A nanobody against the flagellar assembly factor FliW

The target was FliW from Campylobacterota, possibly a single domain of it: MQYQVKSTILGFESVECVELNEIDELFSTLRSCDGSVSFTLVNPYALREYSFNLPIAVRVLLDINEDSKVMVYNIAVIQDPLDESCINFLAPLIFNQDNATMAQAVLDVKNHPGLGLAEPIKKFKA

The starting design was a 122-residue nanobody: QVQLQESGGGLVQAGDSLRLSCTTSGSTSGIYLMGWFRQAPGEEREFGASIVSREFIDYADSVKGRFTISRDNAKNTVYLQMNSLKAEDTAVYYCAAGRYGLGLRLESVKYWGQGTQVTVSS

Folding the sequences together gives this model.
Amino acid sequence: MQYQVKSTILGFESVECVELNEIDELFSTLRSCDGSVSFTLVNPYALREYSFNLPIAVRVLLDINEDSKVMVYNIAVIQDPLDESCINFLAPLIFNQDNATMAQAVLDVKNHPGLGLAEPIKKFKA
Amino acid sequence: QVQLQESGGGLVQAGDSLRLSCTTSGSTSGIYLMGWFRQAPGEEREFGASIVSREFIDYADSVKGRFTISRDNAKNTVYLQMNSLKAEDTAVYYCAAGRYGLGLRLESVKYWGQGTQVTVSS
Repeated sequence: MQYQVKSTILGFESVECVELNEIDELFSTLRSCDGSVSFTLVNPYALREYSFNLPIAVRVLLDINEDSKVMVYNIAVIQDPLDESCINFLAPLIFNQDNATMAQAVLDVKNHPGLGLAEPIKKFKA
Repeated sequence: QVQLQESGGGLVQAGDSLRLSCTTSGSTSGIYLMGWFRQAPGEEREFGASIVSREFIDYADSVKGRFTISRDNAKNTVYLQMNSLKAEDTAVYYCAAGRYGLGLRLESVKYWGQGTQVTVSS
């Protein structure tokens, strides 16, 4: 499914359209609509307790209300072996399925002390 | 509010194969980690296998190379393919579910199935 980018993904400001494809319970791919940029995404809810205060600006940009179908993913930097891959839990990607819009939210570290910028997947082997 | 239903157990000969199925029903939101435990007569329930995704599967040493866990999310079903069965694999096999993480431990299991008997005669 394709989404319009409503606020820039950090470091990729020219990307205005993305396509989200689910791989499995944990991984998805996100590609720019022209195919020039690709991201690997992780479903945080399969790894940990995950909650955050969605910035009001993002809620307005995406027109999110209580009835909206919202998805949340985090960008992973893939490593070999795969469980060394690192996840940025402080910059979730927010998708509104109802209007096909998405944005990256940048979370305040002081209000989210349990979330890290580069947490390895292997941390969640309990 | 989550129900796990196993099927596929039975009586087989050593060297045979069986496939167990576990279907999940009810309110499955937030249940990502699935697996199988087994309990032989007179023994404690022991870990067999777990899966969150194809990339993160875990097996007990005793079943590595012979058992394969897989998952079909469209059918809400987890499978355990058991090949090269041995008499020591005789046990009740329990489907198990946990909320999240990459490994399923006995202490972290939130939901259990009722179990299915597997008997391997030599």

All structures and outcomes here were computed, with each substitution judged from a predicted interface and never measured. Numbering is sequential along each chain, not by an antibody scheme.

The nanobody leaned mainly on two loops. In CDR2, Phe56 lay on a largely nonpolar target patch around Leu26, Phe27, Leu82 and Ile121. In CDR3, Tyr100 and Gly101 followed the target's Ala46 to Glu49, while Leu102 and Arg105 reached its C-terminal end. Tyr32 of CDR1 rested nearby, and framework residues Arg71 and Asn73 met the target's Glu25 through a salt bridge and a hydrogen bond, respectively. This design was the first lead.

1. The first design had alanine in place of Ser53, glycine in place of Arg54 and methionine in place of Leu102. The first two had grazed the target's Asp24; Leu102 had nestled against its Leu47, Ile121, Phe124 and Lys125, with a backbone hydrogen bond to Phe124. Predicted affinity decreased sharply, and no reliable pose emerged. Flexible methionine may have fitted less snugly, but any of the three could have been responsible.

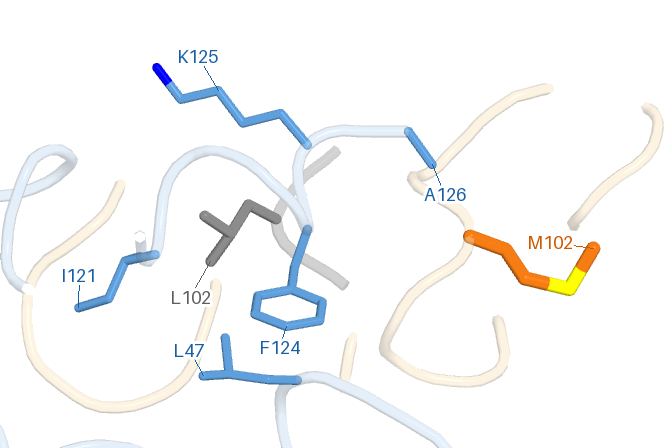
Methionine at 102 near the target's Leu47, Ile121 and Phe124, overlaid on the earlier pose, with the old side chain gray, the new one orange and target residues blue. Each close-up shows one of several predicted models, with close polar atoms joined by dashes; the text follows the consensus of the predictions, so the two can differ.

2. Lysine, glycine and glutamate went in place of Val52, Ser53 and Arg54, which had only brushed the target around Asp24, Glu25 and Leu26. The modelled interaction got much weaker, and the nanobody's placement became uncertain. Glutamate may have been repelled by this acidic loop.

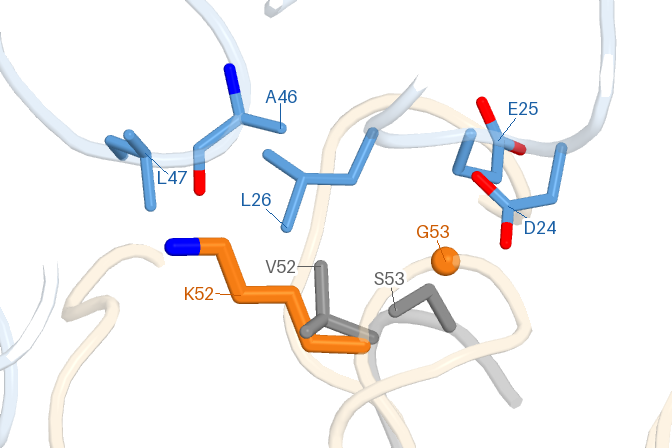
Lysine at 52 and glycine at 53 by the target's Asp24, Glu25 and Leu26, overlaid on the earlier pose.

3. Histidine in place of Phe56 came with isoleucine in place of Leu102. Both original side chains had lain on nonpolar target surface, sharing Ile121. The pair was predicted to be very harmful and gave no dependable complex. Histidine's polarity or isoleucine's branching next to the backbone could have spoiled the fit.

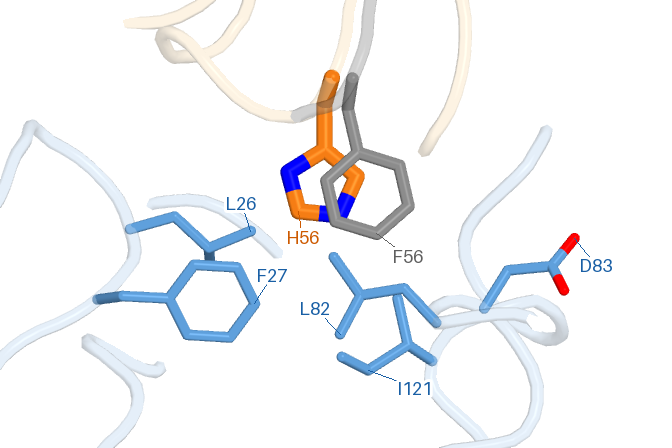
Histidine at 56 among the target's Leu26, Phe27 and Leu82, overlaid on the earlier pose.

4. This design carried asparagine in place of Ser53, at the edge of the contact, and phenylalanine in place of Tyr100, which had lain along the target's Ala46 to Glu49 and hydrogen-bonded to Glu49. Predicted affinity decreased steeply, with no settled pose. Losing the tyrosine hydroxyl was a plausible cause, as was crowding at 53.

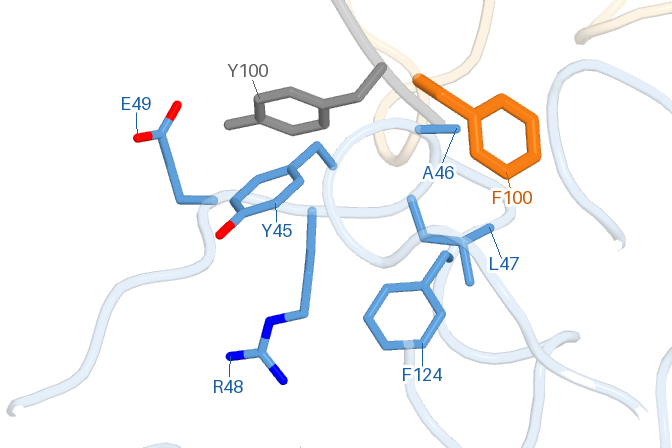
Phenylalanine at 100 near the target's Ala46 to Glu49, overlaid on the earlier pose.

5. Serine was put in place of Glu107, a CDR3 residue with no consistent target contact. The modelled interaction became far weaker, and the pose could not be trusted. The contacts offered no explanation.

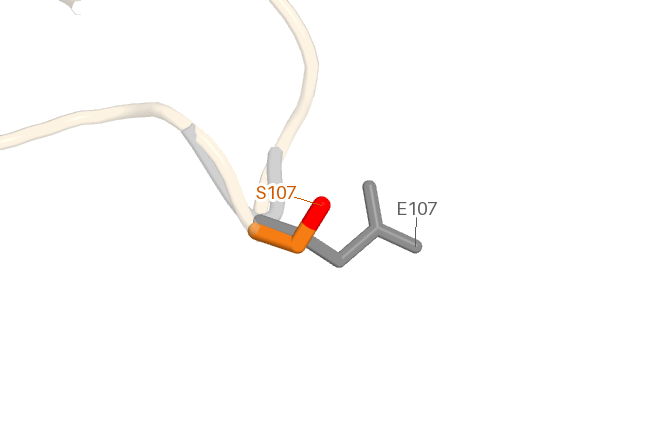
Serine at 107, overlaid on the earlier pose, with no target residue close enough to draw.

6. Tyrosines went in place of both Glu55 and Phe56. Glu55 had touched the target's Phe27 and Leu82 while sitting near the like charge of Asp24; Phe56 had covered the nonpolar patch and touched Asp83. Predicted affinity increased, and this became the current lead. Both tyrosines kept the nonpolar contacts, and Tyr56 hydrogen-bonded to the target's Asp83. The nanobody's Ser53 and Arg54 backbone gained hydrogen bonds to Asp24, and Ser53 settled against Leu26. Relief of charge repulsion may have let the loop draw closer, though the two substitutions were not separated.

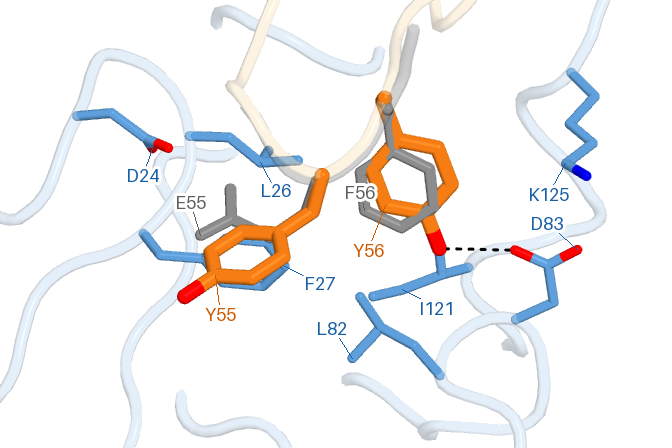
Tyrosines at 55 and 56 with the target's Asp24, Phe27, Leu82 and Asp83.

7. Next came isoleucine in place of Thr28, proline in place of Arg54 and phenylalanine in place of Tyr56. Thr28 had stood clear of the target, while the Arg54 backbone had bonded to its Asp24 and Tyr56 to its Asp83. The set was predicted to be strongly harmful, leaving the binding mode unresolved. Proline was a natural suspect, since it restricts the backbone and lacks an amide hydrogen to donate.

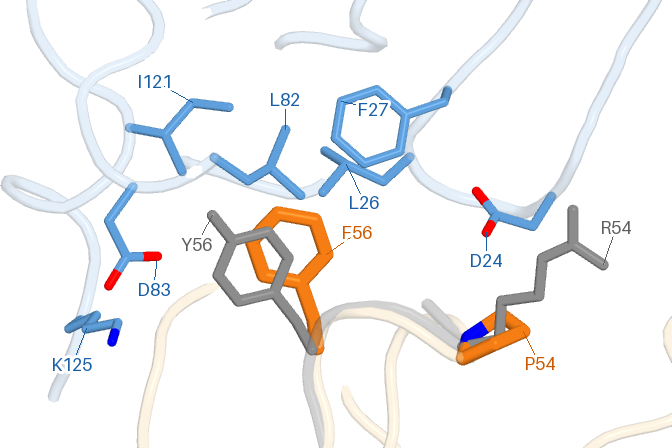
Proline at 54 and phenylalanine at 56 near the target's Asp24, Phe27 and Asp83, overlaid on the earlier pose.

8. Glutamate was tried alone in place of Tyr32, which had rested on the target's Glu25, Tyr45 and Ala46. The modelled interaction got far weaker, with no credible pose. The likely cost was twofold: an aromatic surface was lost, and a negative charge arrived beside the target's Glu25.

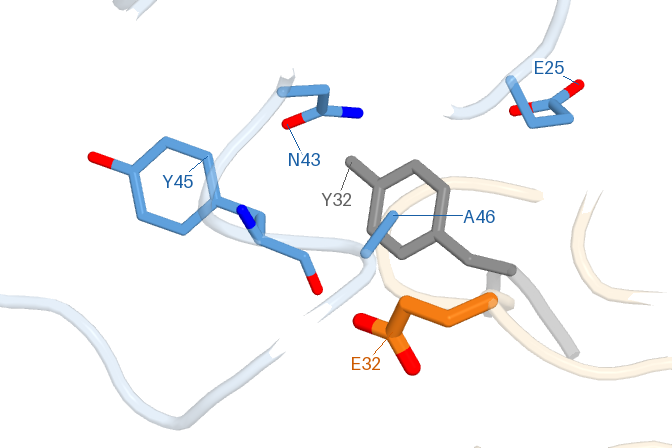
Glutamate at 32 near the target's Glu25, Tyr45 and Ala46, overlaid on the earlier pose.

9. Glutamine in place of Leu102 altered the side chain lodged among the target's Leu47, Ile121 and Phe124. A large decrease in predicted affinity followed, and no firm placement was found. A polar amide probably gave up its water here without finding hydrogen-bonding partners in return.

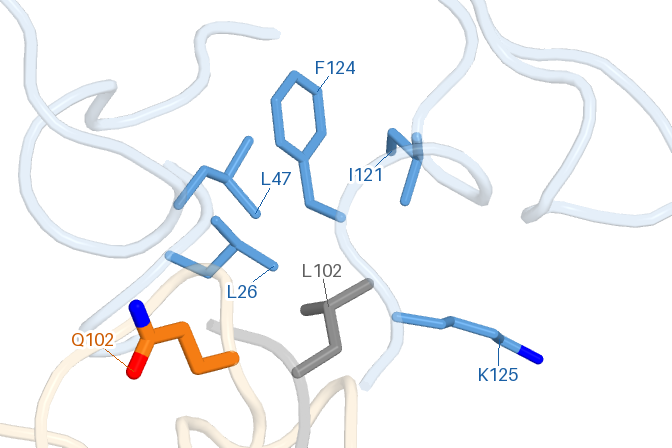
Glutamine at 102 among the target's Leu47, Ile121 and Phe124, overlaid on the earlier pose.

10. This design had tryptophan in place of Val52, isoleucine in place of Leu102 and leucine in place of Gly103. Val52 had skimmed the target's Glu25, Leu26 and Ala46, Leu102 had filled its nonpolar hollow, and Gly103 had made no lasting contact. The modelled interaction became much weaker and its geometry doubtful. Tryptophan may have been too bulky, or isoleucine the wrong shape.

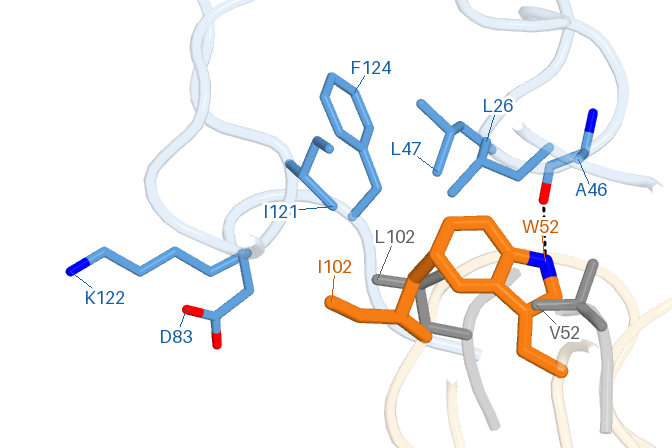
Tryptophan at 52 and isoleucine at 102 with the target's Leu26, Ala46, Leu47 and Phe124.

11. Lysine in place of Arg54, whose backbone had bonded to the target's Asp24, was paired with asparagine in place of Asp58, which lay away from the interface. Predicted affinity decreased greatly, and the complex was poorly defined. The contacts did not show why, since lysine preserves both the charge and the backbone.

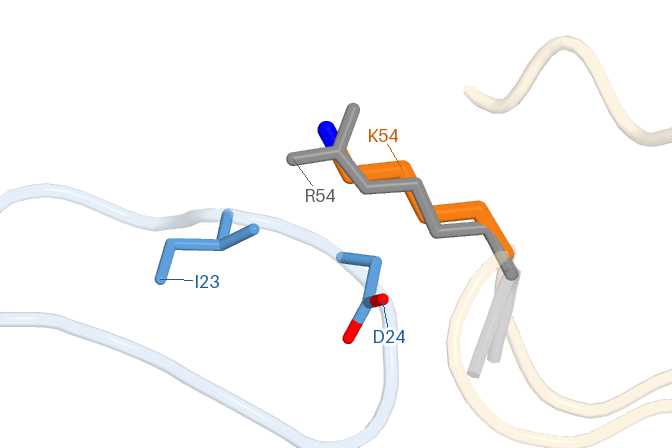
Lysine at 54 beside the target's Ile23 and Asp24, overlaid on the earlier pose.

12. Histidine, asparagine and phenylalanine went in place of Arg54, Tyr55 and Tyr100. These had met the target at Asp24, at Phe27 and Leu82, and along Ala46 to Glu49, respectively. The combination was predicted to be very harmful, with no convincing pose. Removing the ring at 55 or the hydroxyl at 100 could each have contributed.

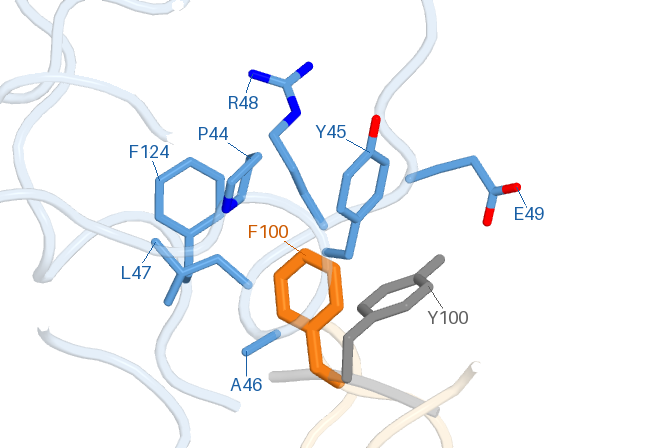
Phenylalanine at 100 by the target's Tyr45 to Glu49, overlaid on the earlier pose.

13. Methionine in place of Tyr56 accompanied aspartate in place of Tyr100. Each tyrosine had combined broad packing with a hydrogen bond to a target acid, Asp83 and Glu49 respectively. The modelled interaction got drastically weaker, and no clear pose remained. Two rings were gone, and aspartate would probably have been repelled by Glu49.

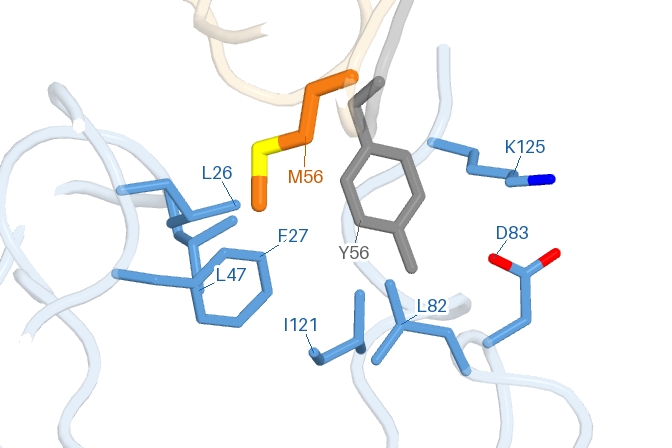
Methionine at 56 near the target's Leu26, Phe27, Leu82 and Asp83, overlaid on the earlier pose.

14. This design combined lysine in place of Arg54, valine in place of Gly103 and serine in place of Glu107. Only Arg54 had made a steady contact, through its backbone to the target's Asp24. The modelled interaction got stronger, making this the current lead. Lys54 kept that bond, and Ser107 stayed clear of the target. Val103 and Tyr56 now leaned on the target's Lys125, and Arg105 bonded to the backbone of Lys125 and Ala126. Valine may have helped secure this end of the target, but it was not tested alone. Lys54 and Ser107 had both appeared in much weaker predictions, so their effects seemed to depend on context.

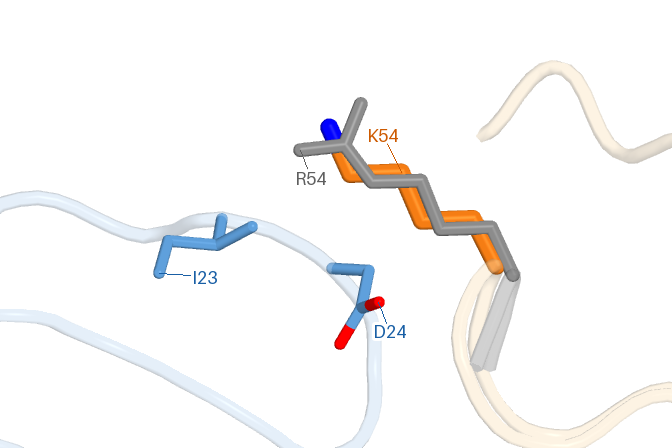
Lysine at 54 next to the target's Ile23 and Asp24.

15. Arginine went in place of Lys54, phenylalanine in place of Tyr56 and glutamine in place of Val103. The old residues had bonded to the target's Asp24, bonded to its Asp83 and leaned on its Lys125, respectively. Together the substitutions were predicted to be harmless but no real help, and the current lead stayed. Arg54 kept the backbone bond and Gln103 still touched Lys125. Phe56 covered the nonpolar patch without the Asp83 bond or the Lys125 contact, and Arg105 lost its bond to Lys125. The ring at 56 therefore seemed to matter more than its hydroxyl.

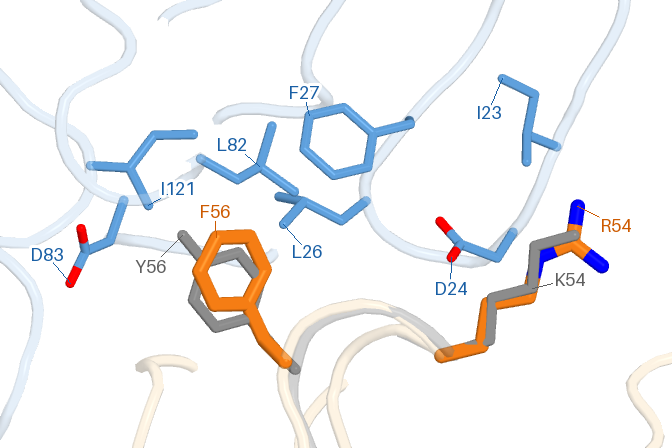
Arginine at 54 and phenylalanine at 56 with the target's Asp24, Phe27, Leu82 and Asp83.

16. Arginine in place of Leu102 and serine in place of Val103 altered two neighbors that had both touched the target's Lys125. Predicted affinity decreased heavily, and the pose was unreliable. As with glutamine at 102, a polar group in the nonpolar hollow was the likely trouble, here with a positive charge near target lysines.

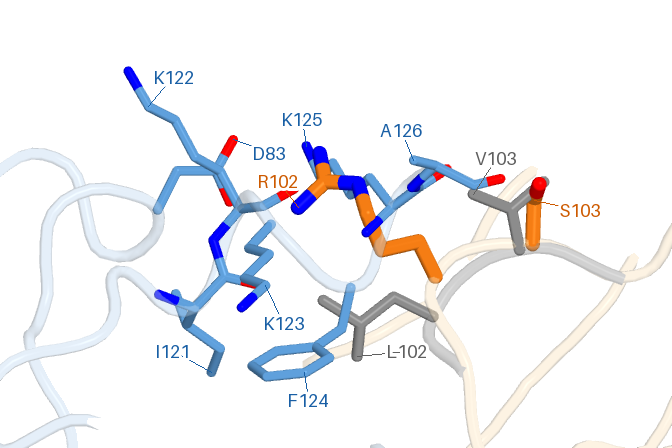
Arginine at 102 and serine at 103 by the target's Ile121 to Ala126, overlaid on the earlier pose.

17. Glutamate in place of Tyr32 was joined by glycine in place of Arg99. Tyr32 had lain against the target's Glu25, Asn43, Tyr45 and Ala46, while Arg99 had grazed its Tyr45 and Glu49. The pair was predicted to be severely harmful, yielding no trustworthy complex. This agreed with glutamate's effect alone and left the role of Arg99 open.

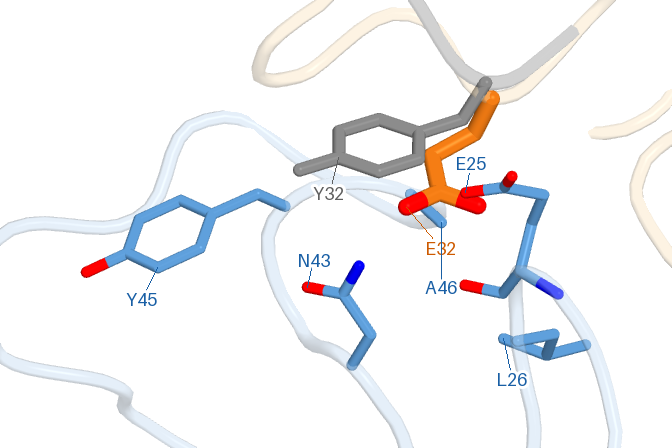
Glutamate at 32 near the target's Glu25, Asn43 and Tyr45, overlaid on the earlier pose.

18. Alanine was put in place of Ile57, a CDR2 residue with no regular target contact. The substitution was predicted to be helpful, and the design became the current lead. Ala57 also stayed off the target, but the nanobody's Ser53 gained a contact with the target's Phe27. The smaller side chain may have helped indirectly by letting the loop resettle.

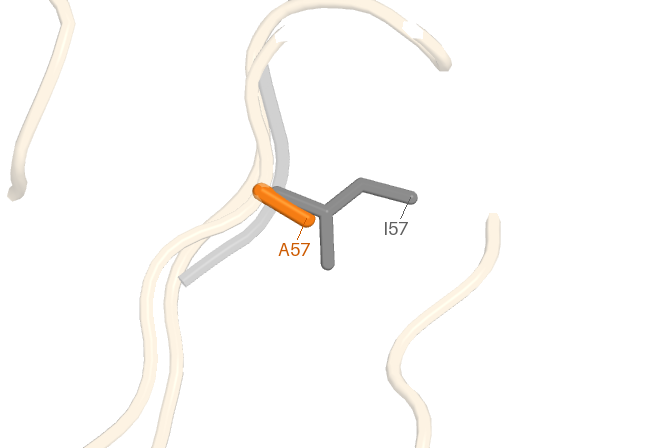
Alanine at 57, with no target residue close enough to draw.

Design 18 was the best overall, with a confidently modelled interface and a predicted affinity far above that of the start. It carried Lys54, Tyr55, Tyr56, Ala57, Val103 and Ser107.

Its sequence was: QVQLQESGGGLVQAGDSLRLSCTTSGSTSGIYLMGWFRQAPGEEREFGASIVSKYYADYADSVKGRFTISRDNAKNTVYLQMNSLKAEDTAVYYCAAGRYGLVLRLSSVKYWGQGTQVTVSS

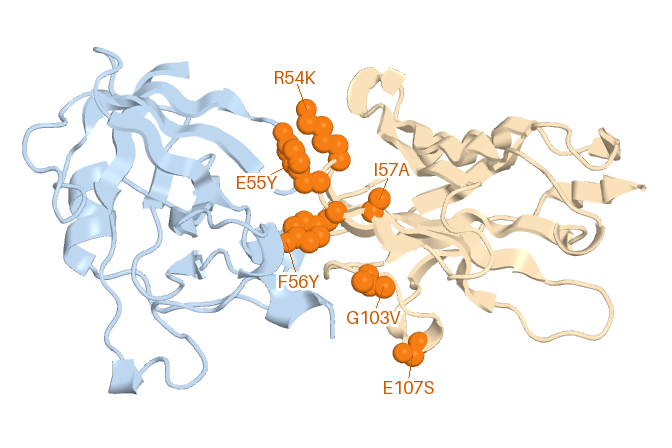
The final complex, with the target pale blue, the nanobody pale orange and side chains that differ from the start as orange spheres.

The predictions favored a binder that covered FliW's nonpolar surface and offered hydrogen bonds to the acids around it. They favored leucine at 102, against the target's Leu47, Ile121 and Phe124, and aromatic rings at 55 and 56, over its Phe27 and Leu82, with either tyrosine or phenylalanine serving at 56. Tyrosine was preferred at 32 and apparently at 100, although 100 was never changed alone. Ser53 and the backbone of a basic residue at 54 held the target's Asp24, while valine or glutamine at 103 could rest on its Lys125. Alanine was favored over isoleucine at 57. The nanobody's Arg71, Asn73, Gly101 and Arg105 also contributed contacts but went untested.

On the same predictions, the things to avoid were polar side chains at 102, glutamate at 32 and probably any negative charge facing the target's Asp24, Glu25 or Glu49. Even methionine and isoleucine at 102 appeared only in designs predicted to be much weaker, though always alongside other substitutions.